# Covering an exposed hydrophobic patch with a minibinder

This site, on an archaeal peptidase C39-like domain-containing protein, presents a helix rich in phenylalanine, leucine and isoleucine, bordered by charged and polar side chains. A binder has to shield the greasy surface from water without burying the neighboring charges unpaired.

Target sequence: MPTIELEKYPKIAQMDPRNGCIPVNIENTLKYYTENNYCEAKLLFFFISREMRPNFDQAAPILNSLLSGFEFIFKGRNEFEASINNMVEYLKENIDNQIPVLVSFEAQGGAHIRTLIEYNDTELIFFDPGDCQLKRFNYQTDQFKNSLRIDYHTLVIKPRE

Starting 66-residue minibinder: QSLEDRALKKIFSMDEDEFKEALKPVIEKNGDDDDDDDDSFYFFFRKNSGNTKRFMEEVLEVMGEQ

Backbone model:
């Protein structure tokens, strides 16, 4: 069964408790692929310098240009045709290819980002940089759907050859 | 190419610890005694875009040896 090599996944905790979840999940994913100098602080500064709050949809095309060794692919509700089943199929497909997926969850006070690293027949399994714990969501029931932001925002990051 | 694009390219190429060390003098003005808030550099830059621009210029001057 193809899985992300969990022991190679860095599991770095977010530094900034309010604004660090997107940047640190990007950092963990980039460092999973290769040894590099990309970190939460630099990525946070990127968002600040562009006068943006951390996000996937506006950031992905800019990061594609800025971090040329990687491809950044945003998909949201429109790309999934508002279908949780389409989103789950996309998530599983990426994990089957050993590609982690950043996903936007509903949280008190806004959004919280976790990275999908594994799944089984009933659960999607995410790394949470807020407490460095694995979080499990049943996708055979409405548990996963009910945990998400309505926008279904995802970010995939792939190394370029 | 804009100042922002050039500075960000330099920042991303820098060693992580070198970048974090470059941030320290910029944010120490906030006067925190012991445990800086994780938000301190975010607030410093977010509150005033001039602070962001000045830091970008400093990075380009330090990293752009003649």
């Amino acid at each position: 069964m193809p899985t992300i090599e969990l022991e190679k996944y860095p599991k770095i905790a977010q530094m900034d408790p309010r604004n660090g979840c997107i940047p640190v999940n990007i950092e963990n994913t980039l460092k999973y692929y290769t040894e590099n100098n990309y970190c939460e602080a630099k990525l946070l500064f990127f968002f600040i310098s562009r006068e943006m709050r951390p996000n996937f949809d506006q950031a992905a095309p800019i990061l594609n240009s800025l971090l040329s060794g990687f491809e950044f692919i945003f998909k949201g509700r429109n790309e999934f045709e508002a279908s949780i089943n389409n989103m789950v199929e996309y998530l599983k497909e990426n994990i089957d290819n050993q590609i982690p997926v950043l996903v936007s969850f509903e949280a008190q006070g806004g959004a919280h980002i976790r990275t999908l690293i594994e799944y089984n027949d009933t659960e999607l399994i995410f790394f949470d940089p807020g407490d460095c714990q694995l979080k499990r969501f049943n996708y055979q029931t409405d548990q996963f759907k009910n945990s998400l932001r309505i926008d279904y925002h995802t970010l995939v990051i792939k190394p370029r050859e | 190419q804009s100042l922002e694009d050039r500075a960000l390219k330099k920042i991303f190429s820098m060693d992580e610890d070198e970048f974090k060390e470059a941030l320290k003098p910029v944010i120490e003005k906030n006067g925190d005694d012991d445990d800086d808030d994780d938000d301190s550099f975010y607030f410093f830059f977010r509150k005033n875009s001039g602070n962001t621009k000045r830091f970008m210029e400093e990075v380009l001057e330090v990293m752009g040896e003649q």

Every structure and binding effect here is a computer prediction, not a measurement. Each trial modifies the incumbent, the best design up to that point, and is compared with it. Both chains have a Phe45, so watch which is meant.

## Trial 1

The binder takes p.Asp38Gly, p.Tyr42His and p.Arg46Lys, and scores below the incumbent. Tyr42, in helix 3, rests against target Asn19, Leu44 and Ile48, whereas His42 meets only target Met15 in a shifted binding pose. Binder position 46 trades one glancing contact for others, and position 38 makes no lasting contact either way. The smaller, more polar histidine may cover the patch less well, though the substitutions cannot be separated.

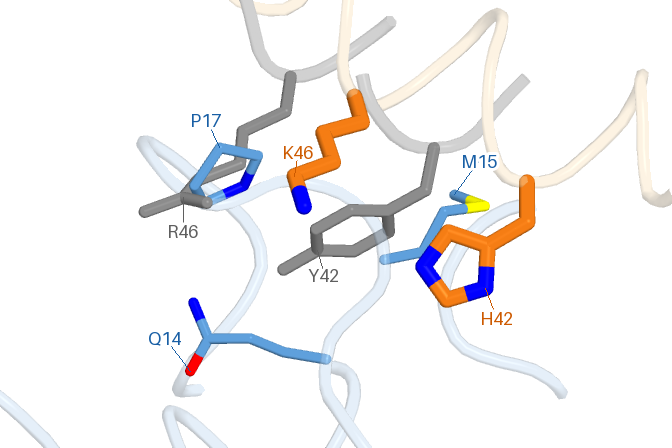
Binder p.Tyr42His and p.Arg46Lys near target Met15 and Pro17, with the old binder overlaid on the new pose, old side chains gray, new ones orange and target residues blue. The close-ups each come from a single predicted structure, whose polar contacts are dashed; the text goes by what most predictions agree on, which may be fewer bonds.

## Trial 2

Together, p.Phe19Tyr and p.Met56His are predicted to be strongly deleterious. Binder Phe19, in helix 2, lies against target Ala41, Lys42 and Phe45, while Met56, in helix 4, covers target Phe45 and Ser49. The variant cannot be placed reliably. Both substitutions bring polar atoms toward the same target ring, where shedding their water may go unrewarded.

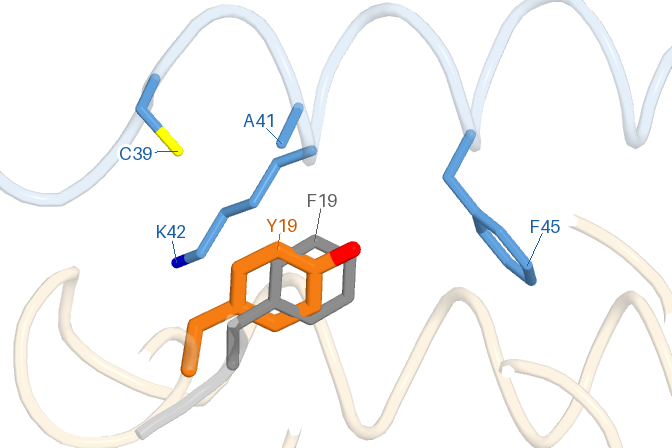
Binder p.Phe19Tyr with target Ala41, Lys42 and Phe45.

## Trial 3

With p.Glu16Arg and p.Phe41His, the design scores far below the incumbent. Binder Glu16 forms a salt bridge with target Lys31 and a backbone hydrogen bond to target Asn37, despite the nearby like charge of target Glu27. Binder Phe41 covers target Met15, Ala41 and Leu44. Neither replacement holds a stable contact, so the cost may reflect both a broken ion pair and lost hydrophobic burial.

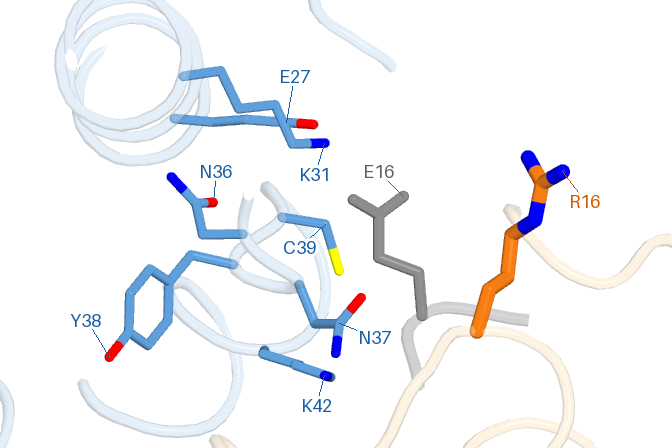
Binder p.Glu16Arg with target Glu27, Lys31 and Asn37.

## Trial 4

The pair p.Ile11Glu and p.Met14Asn scores far below the incumbent. Binder Ile11, in helix 1, nestles against target Lys42 and Phe45, and both it and loop residue Met14 make backbone hydrogen bonds to that lysine. No dependable pose emerges for the variant. Glutamate might seem a natural partner for lysine, but here it would also put a charge against an aromatic ring.

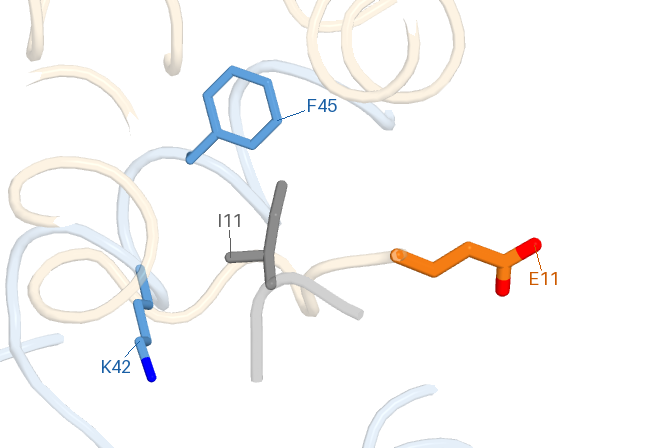
Binder p.Ile11Glu, overlaid on the earlier pose, with target Lys42 and Phe45.

## Trial 5

Combining p.Lys9Ile, p.Asp38Gly and p.Asp39Ser is predicted to be beneficial. In the binder's acidic loop, Asp39 only grazes target Asp16 and Pro17. Ser39 settles against that aspartate, and Gly38 now brushes both target residues. Binder Ile9, like the lysine before it, just skims target Leu66.

Removing negative charge plausibly lets the loop approach the target's carboxylate, although no single substitution can be credited. All three are carried forward in the new incumbent.

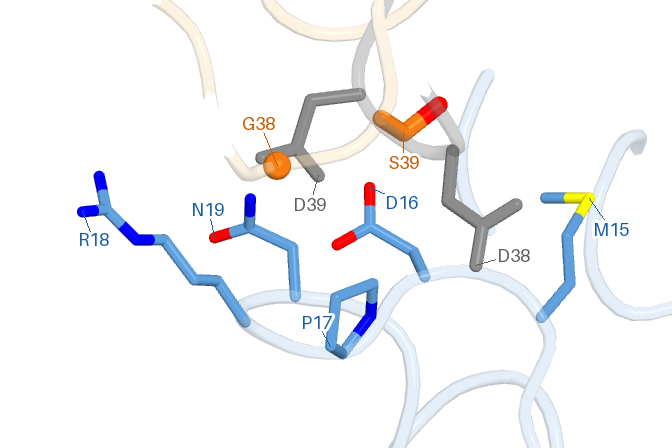
Binder p.Asp39Ser and p.Asp38Gly beside target Asp16, Pro17 and Arg18.

## Trial 6

Introducing p.Leu8Phe and p.Ile11Gln is predicted to be strongly deleterious. Binder Leu8 fits among target Phe45, Phe46, Ser49 and Leu66, and the variant has no trustworthy placement. A rigid ring may crowd that space, while glutamine, like glutamate earlier, makes binder position 11 polar beside target Phe45.

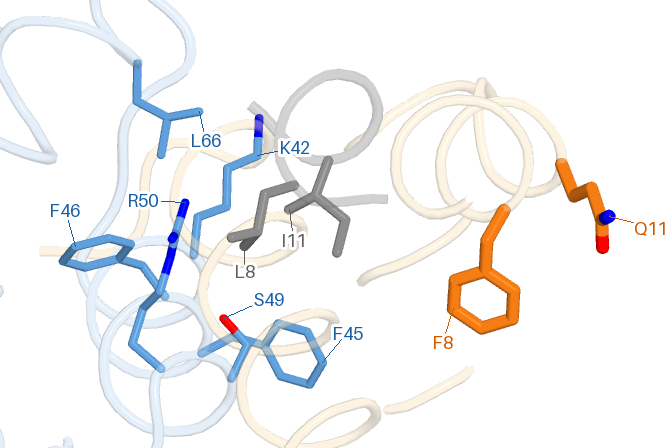
Binder p.Leu8Phe and p.Ile11Gln, overlaid on the earlier pose, with target Lys42, Phe45, Phe46 and Leu66.

## Trial 7

A variant bearing p.Asp37Gln and p.Phe41Asn scores far below the incumbent. Binder Asp37 pairs with target Arg18, a salt bridge that neutral glutamine cannot keep. Binder Asn41 touches target Asp16 instead of the hydrophobic cluster under Phe41, and neighboring Tyr42 loses target Leu44. Either the lost charge pair or the reduced coverage could be responsible.

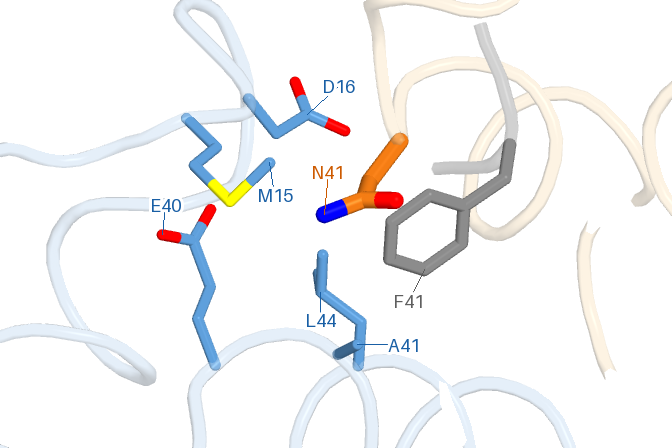
Binder p.Phe41Asn, with the old binder overlaid on the new pose, near target Met15, Asp16, Ala41 and Leu44.

## Trial 8

The predicted effect of p.Met14Leu, p.Gly38Pro and p.Phe41Pro is strongly deleterious. Binder Leu14 preserves the backbone hydrogen bond to target Lys42, but Pro38 loses glycine's light contacts. Binder Pro41 retains target Ala41 while giving up Met15, Leu44 and Ile48. Proline lacks phenylalanine's reach, and its constrained backbone may also disturb the loop leading into helix 3.

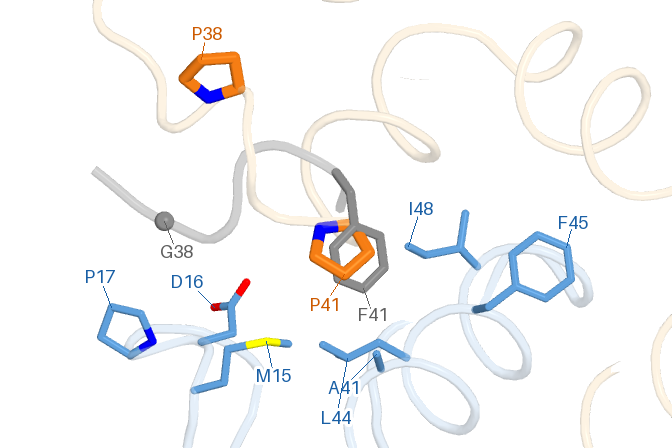
Binder p.Phe41Pro and p.Gly38Pro with target Met15, Pro17, Ala41 and Leu44.

## Trial 9

Substituting p.Phe12Tyr and p.Met56Tyr yields a design that scores far below the incumbent. Binder Phe12 sits among target Tyr38, Lys42, Leu43, Phe46 and Leu67. Tyr12 keeps only the Tyr38 contact and the backbone hydrogen bond to Lys42, whereas Tyr56 retains methionine's partners. The binder repositions, breaking its Asp5 salt bridge to target Arg50. This suggests that the pocket around binder position 12 accommodates a hydroxyl poorly, though Tyr56 may contribute.

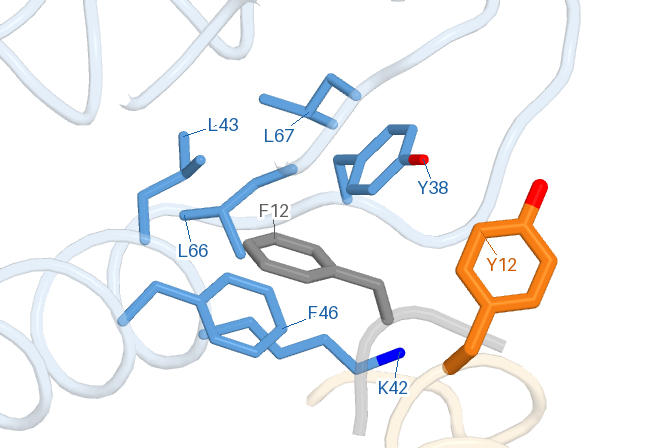
Binder p.Phe12Tyr with target Tyr38, Leu43, Phe46 and Leu67.

## Trial 10

Pairing p.Glu4Phe with p.Phe45Glu is predicted to be strongly deleterious. Binder Phe4 makes firmer contact with target Ser49 than glutamate does. Binder Phe45, in helix 3, lies against target Phe45 and Ile48, but Glu45 instead hydrogen-bonds to target Asn19, and binder Tyr42 loses target Asn19 and Leu44. The new contacts apparently cannot repay the lost hydrophobic coverage.

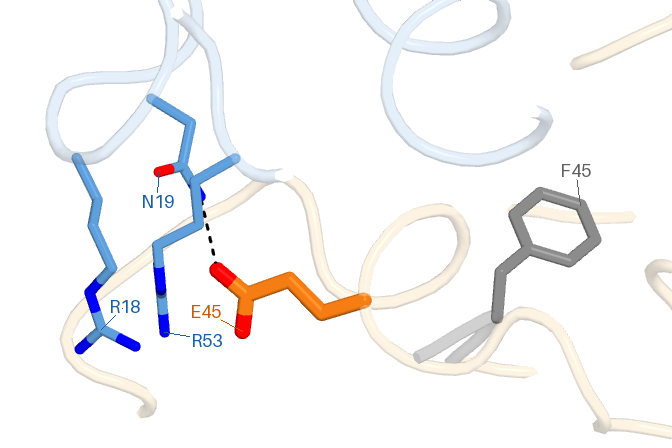
Binder p.Phe45Glu, with the old binder overlaid on the new pose, near target Arg18, Asn19 and Arg53.

## Trial 11

Next, p.Ser13Ile with p.Phe41Leu scores far below the incumbent. Binder Ser13 only brushes target Lys42, while Phe41 spans target Met15, Ala41, Leu44 and Ile48. The variant's placement is uncertain. Leucine may be too small despite being hydrophobic, or the branched Ile13 may disturb the end of helix 1.

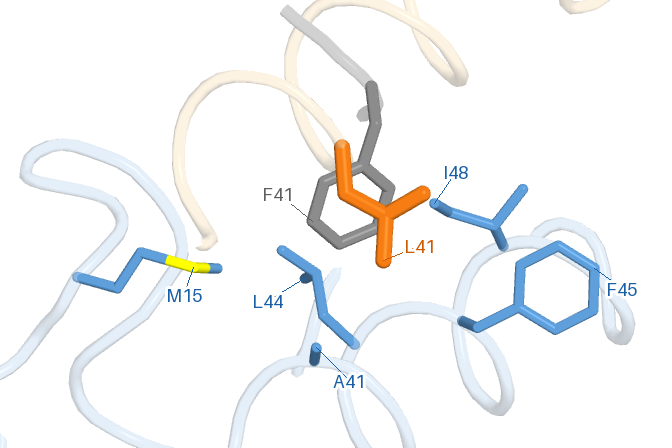
Binder p.Phe41Leu, overlaid on the earlier pose, with target Met15, Ala41, Leu44 and Ile48.

## Trial 12

The substitutions p.Phe12Leu and p.Glu16Leu are predicted to be strongly deleterious. No reliable complex is obtained, so their contacts are unknown. Binder Leu12 may underfill the pocket around target Leu43 and Phe46, and Leu16 cannot supply a salt bridge to target Lys31.

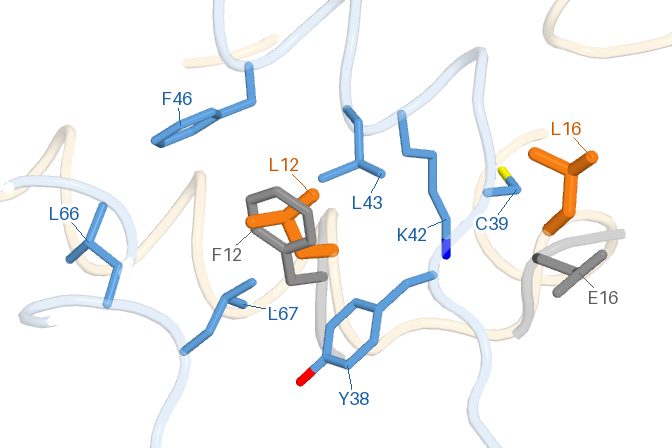
Binder p.Phe12Leu and p.Glu16Leu with target Tyr38, Cys39, Leu43 and Phe46.

## Trial 13

With p.Lys20Tyr and p.Val59Ile, the design scores above the incumbent. Binder Lys20, in helix 2, scarcely reaches target Cys39, whereas Tyr20 rests on target Ala41. Binder position 59 has no persistent target contact before or after, and Glu16 loses its backbone hydrogen bond to target Asn37.

The ring plausibly extends the buried surface, although Ile59 might help indirectly through the binder's fold. Both substitutions join the incumbent.

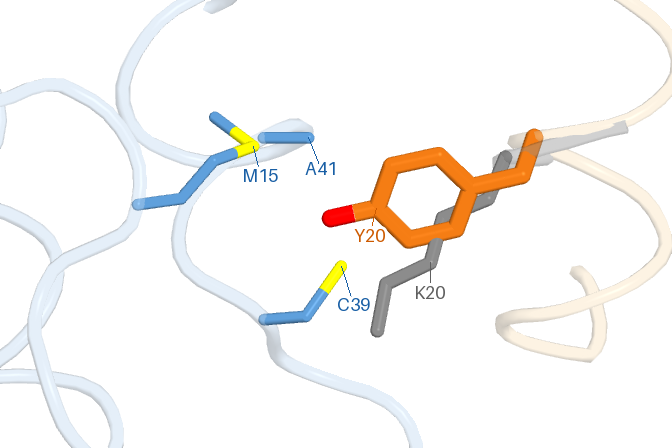
Binder p.Lys20Tyr with target Met15, Cys39 and Ala41.

## Trial 14

The set p.Leu8Met, p.Met14Leu and p.Arg46Lys scores far below the incumbent. Binder Met8 keeps target Phe45 and Phe46 but loses Leu66, while Leu14 and Lys46 retain their predecessors' contacts. Binder Ser39 loses a hydrogen bond to target Asp16, and some new packing appears elsewhere. Flexible methionine may fit less snugly than leucine, but the contacts do not fully explain so large a drop.

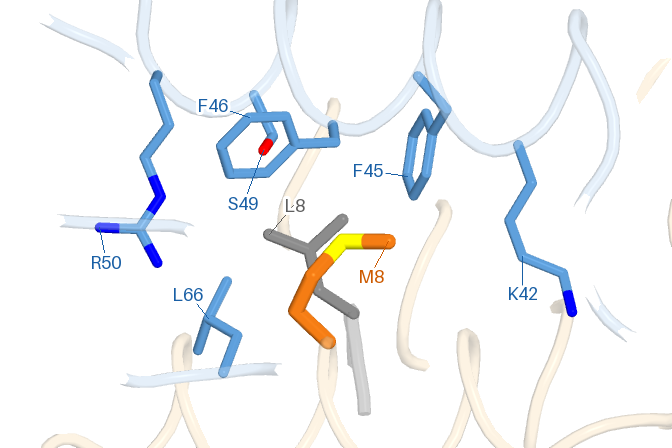
Binder p.Leu8Met with target Phase45, Phe46 and Leu66.

## Trial 15

Combining p.Met14Leu, p.Arg46Lys and p.Thr52Ser is predicted to be deleterious. Binder Ser52, lacking threonine's methyl group, keeps target Phe45 but loses Ser49. Binder Lys46 only skims target Ile48, and Phe12 slips off target Phe46. The previous trial shares Leu14 and Lys46 yet falls further, which suggests that Met8 costs more than Ser52.

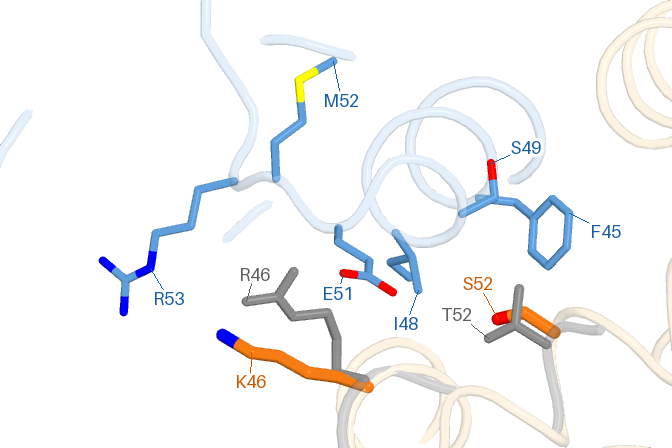
Binder p.Thr52Ser and p.Arg46Lys with target Phe45, Ile48 and Ser49.

## Trial 16

A design with p.Leu8Lys, p.Tyr42Ser and p.Phe55Met scores far below the incumbent. It has no credible pose. Binder Lys8 would bring a charge to target Phe45 and Phe46, Ser42 would uncover target Leu44 and Ile48, and Met55 replaces a ring that leans on target Phe45. Any of these could do the damage.

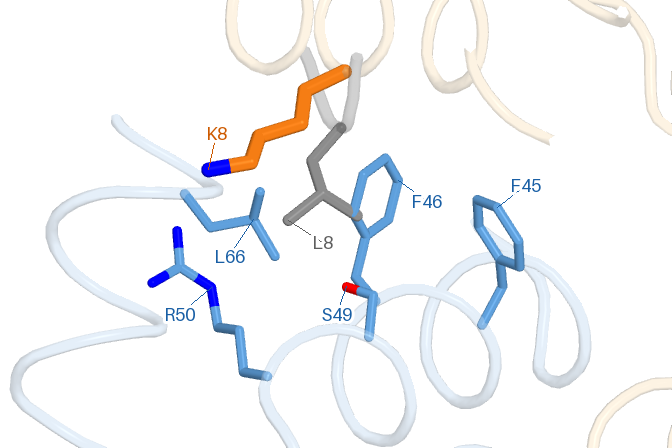
Binder p.Leu8Lys with target Phe45, Phe46 and Leu66.

## Trial 17

Together, p.Asp15Glu, p.Phe41Tyr and p.Arg46Gln are predicted to be deleterious. Binder position 15 stays marginal to the interface. Tyr41 holds target Leu44 but loses Met15 and Ala41, and binder Gln46 lets go of target Ile48. A regained salt bridge from binder Asp37 to target Arg18 does not compensate. The drop is milder than in the other trials altering Phe41, hinting that a six-membered aromatic ring matters there.

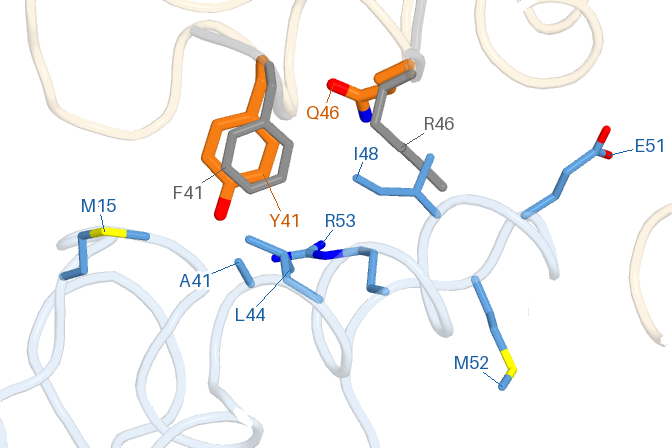
Binder p.Phe41Tyr and p.Arg46Gln with target Met15, Ala41, Leu44 and Ile48.

## Trial 18

The pair p.Met14Gln and p.Leu23Ile scores far below the incumbent. Binder Met14 hydrogen-bonds to target Lys42 through its backbone, and Leu23 only grazes target Ala41. These contacts do not explain why the variant cannot be docked with confidence. Perhaps the side chains support the binder's own fold.

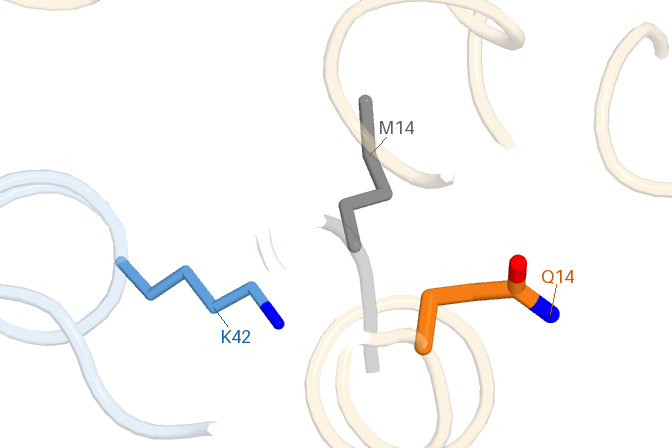
Binder p.Met14Gln with target Lys42.

## The resulting design

The best design overall comes from trial 13 and carries p.Lys9Ile, p.Lys20Tyr, p.Asp38Gly, p.Asp39Ser and p.Val59Ile. It scores far above the start, with a confidently predicted interface.

Final sequence: QSLEDRALIKIFSMDEDEFYEALKPVIEKNGDDDDDDGSSFYFFFRKNSGNTKRFMEEILEVMGEQ

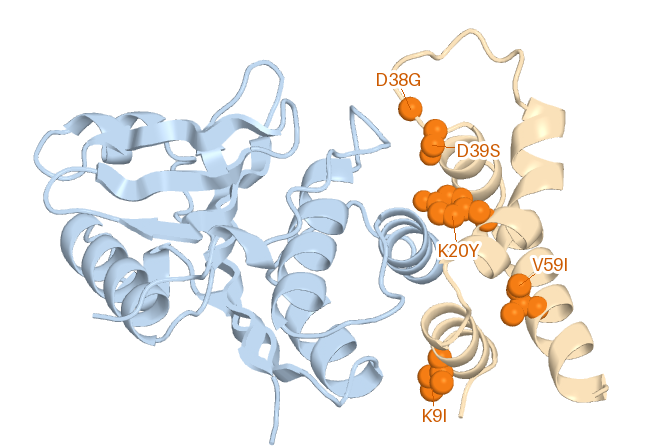
The final complex, with the target pale blue, the binder pale orange and side chains that differ from the start as orange spheres.

## What this target wants

Since substitutions come in groups, each positional preference is an inference. The predictions favor a closely fitted hydrophobic center: binder Leu8, Ile11, Phe19, Phe45, Thr52, Phe55 and Met56 surround target Phe45. Binder Phe12 fills the pocket by target Leu43 and Phe46, while the rings of Phe41 and Tyr42 cover target Leu44 and its neighbors.

Around that center, they favor acidic binder residues at positions 5 and 16, facing target Arg50 and Lys31, and backbone hydrogen bonds from positions 11, 12 and 14 to target Lys42. The predicted gains accompany changes at the rim: small, uncharged binder residues at 38 and 39 near target Asp16, with Ser39 hydrogen-bonding to it in the final model, and an aromatic at 20 over target Ala41.

Avoid adding charge or polarity to the center, shrinking its aromatic residues or putting proline around the start of helix 3. Even conservative swaps deserve caution, since every variant altering binder Leu8, Phe12, Met14 or Phe41 scores below its incumbent.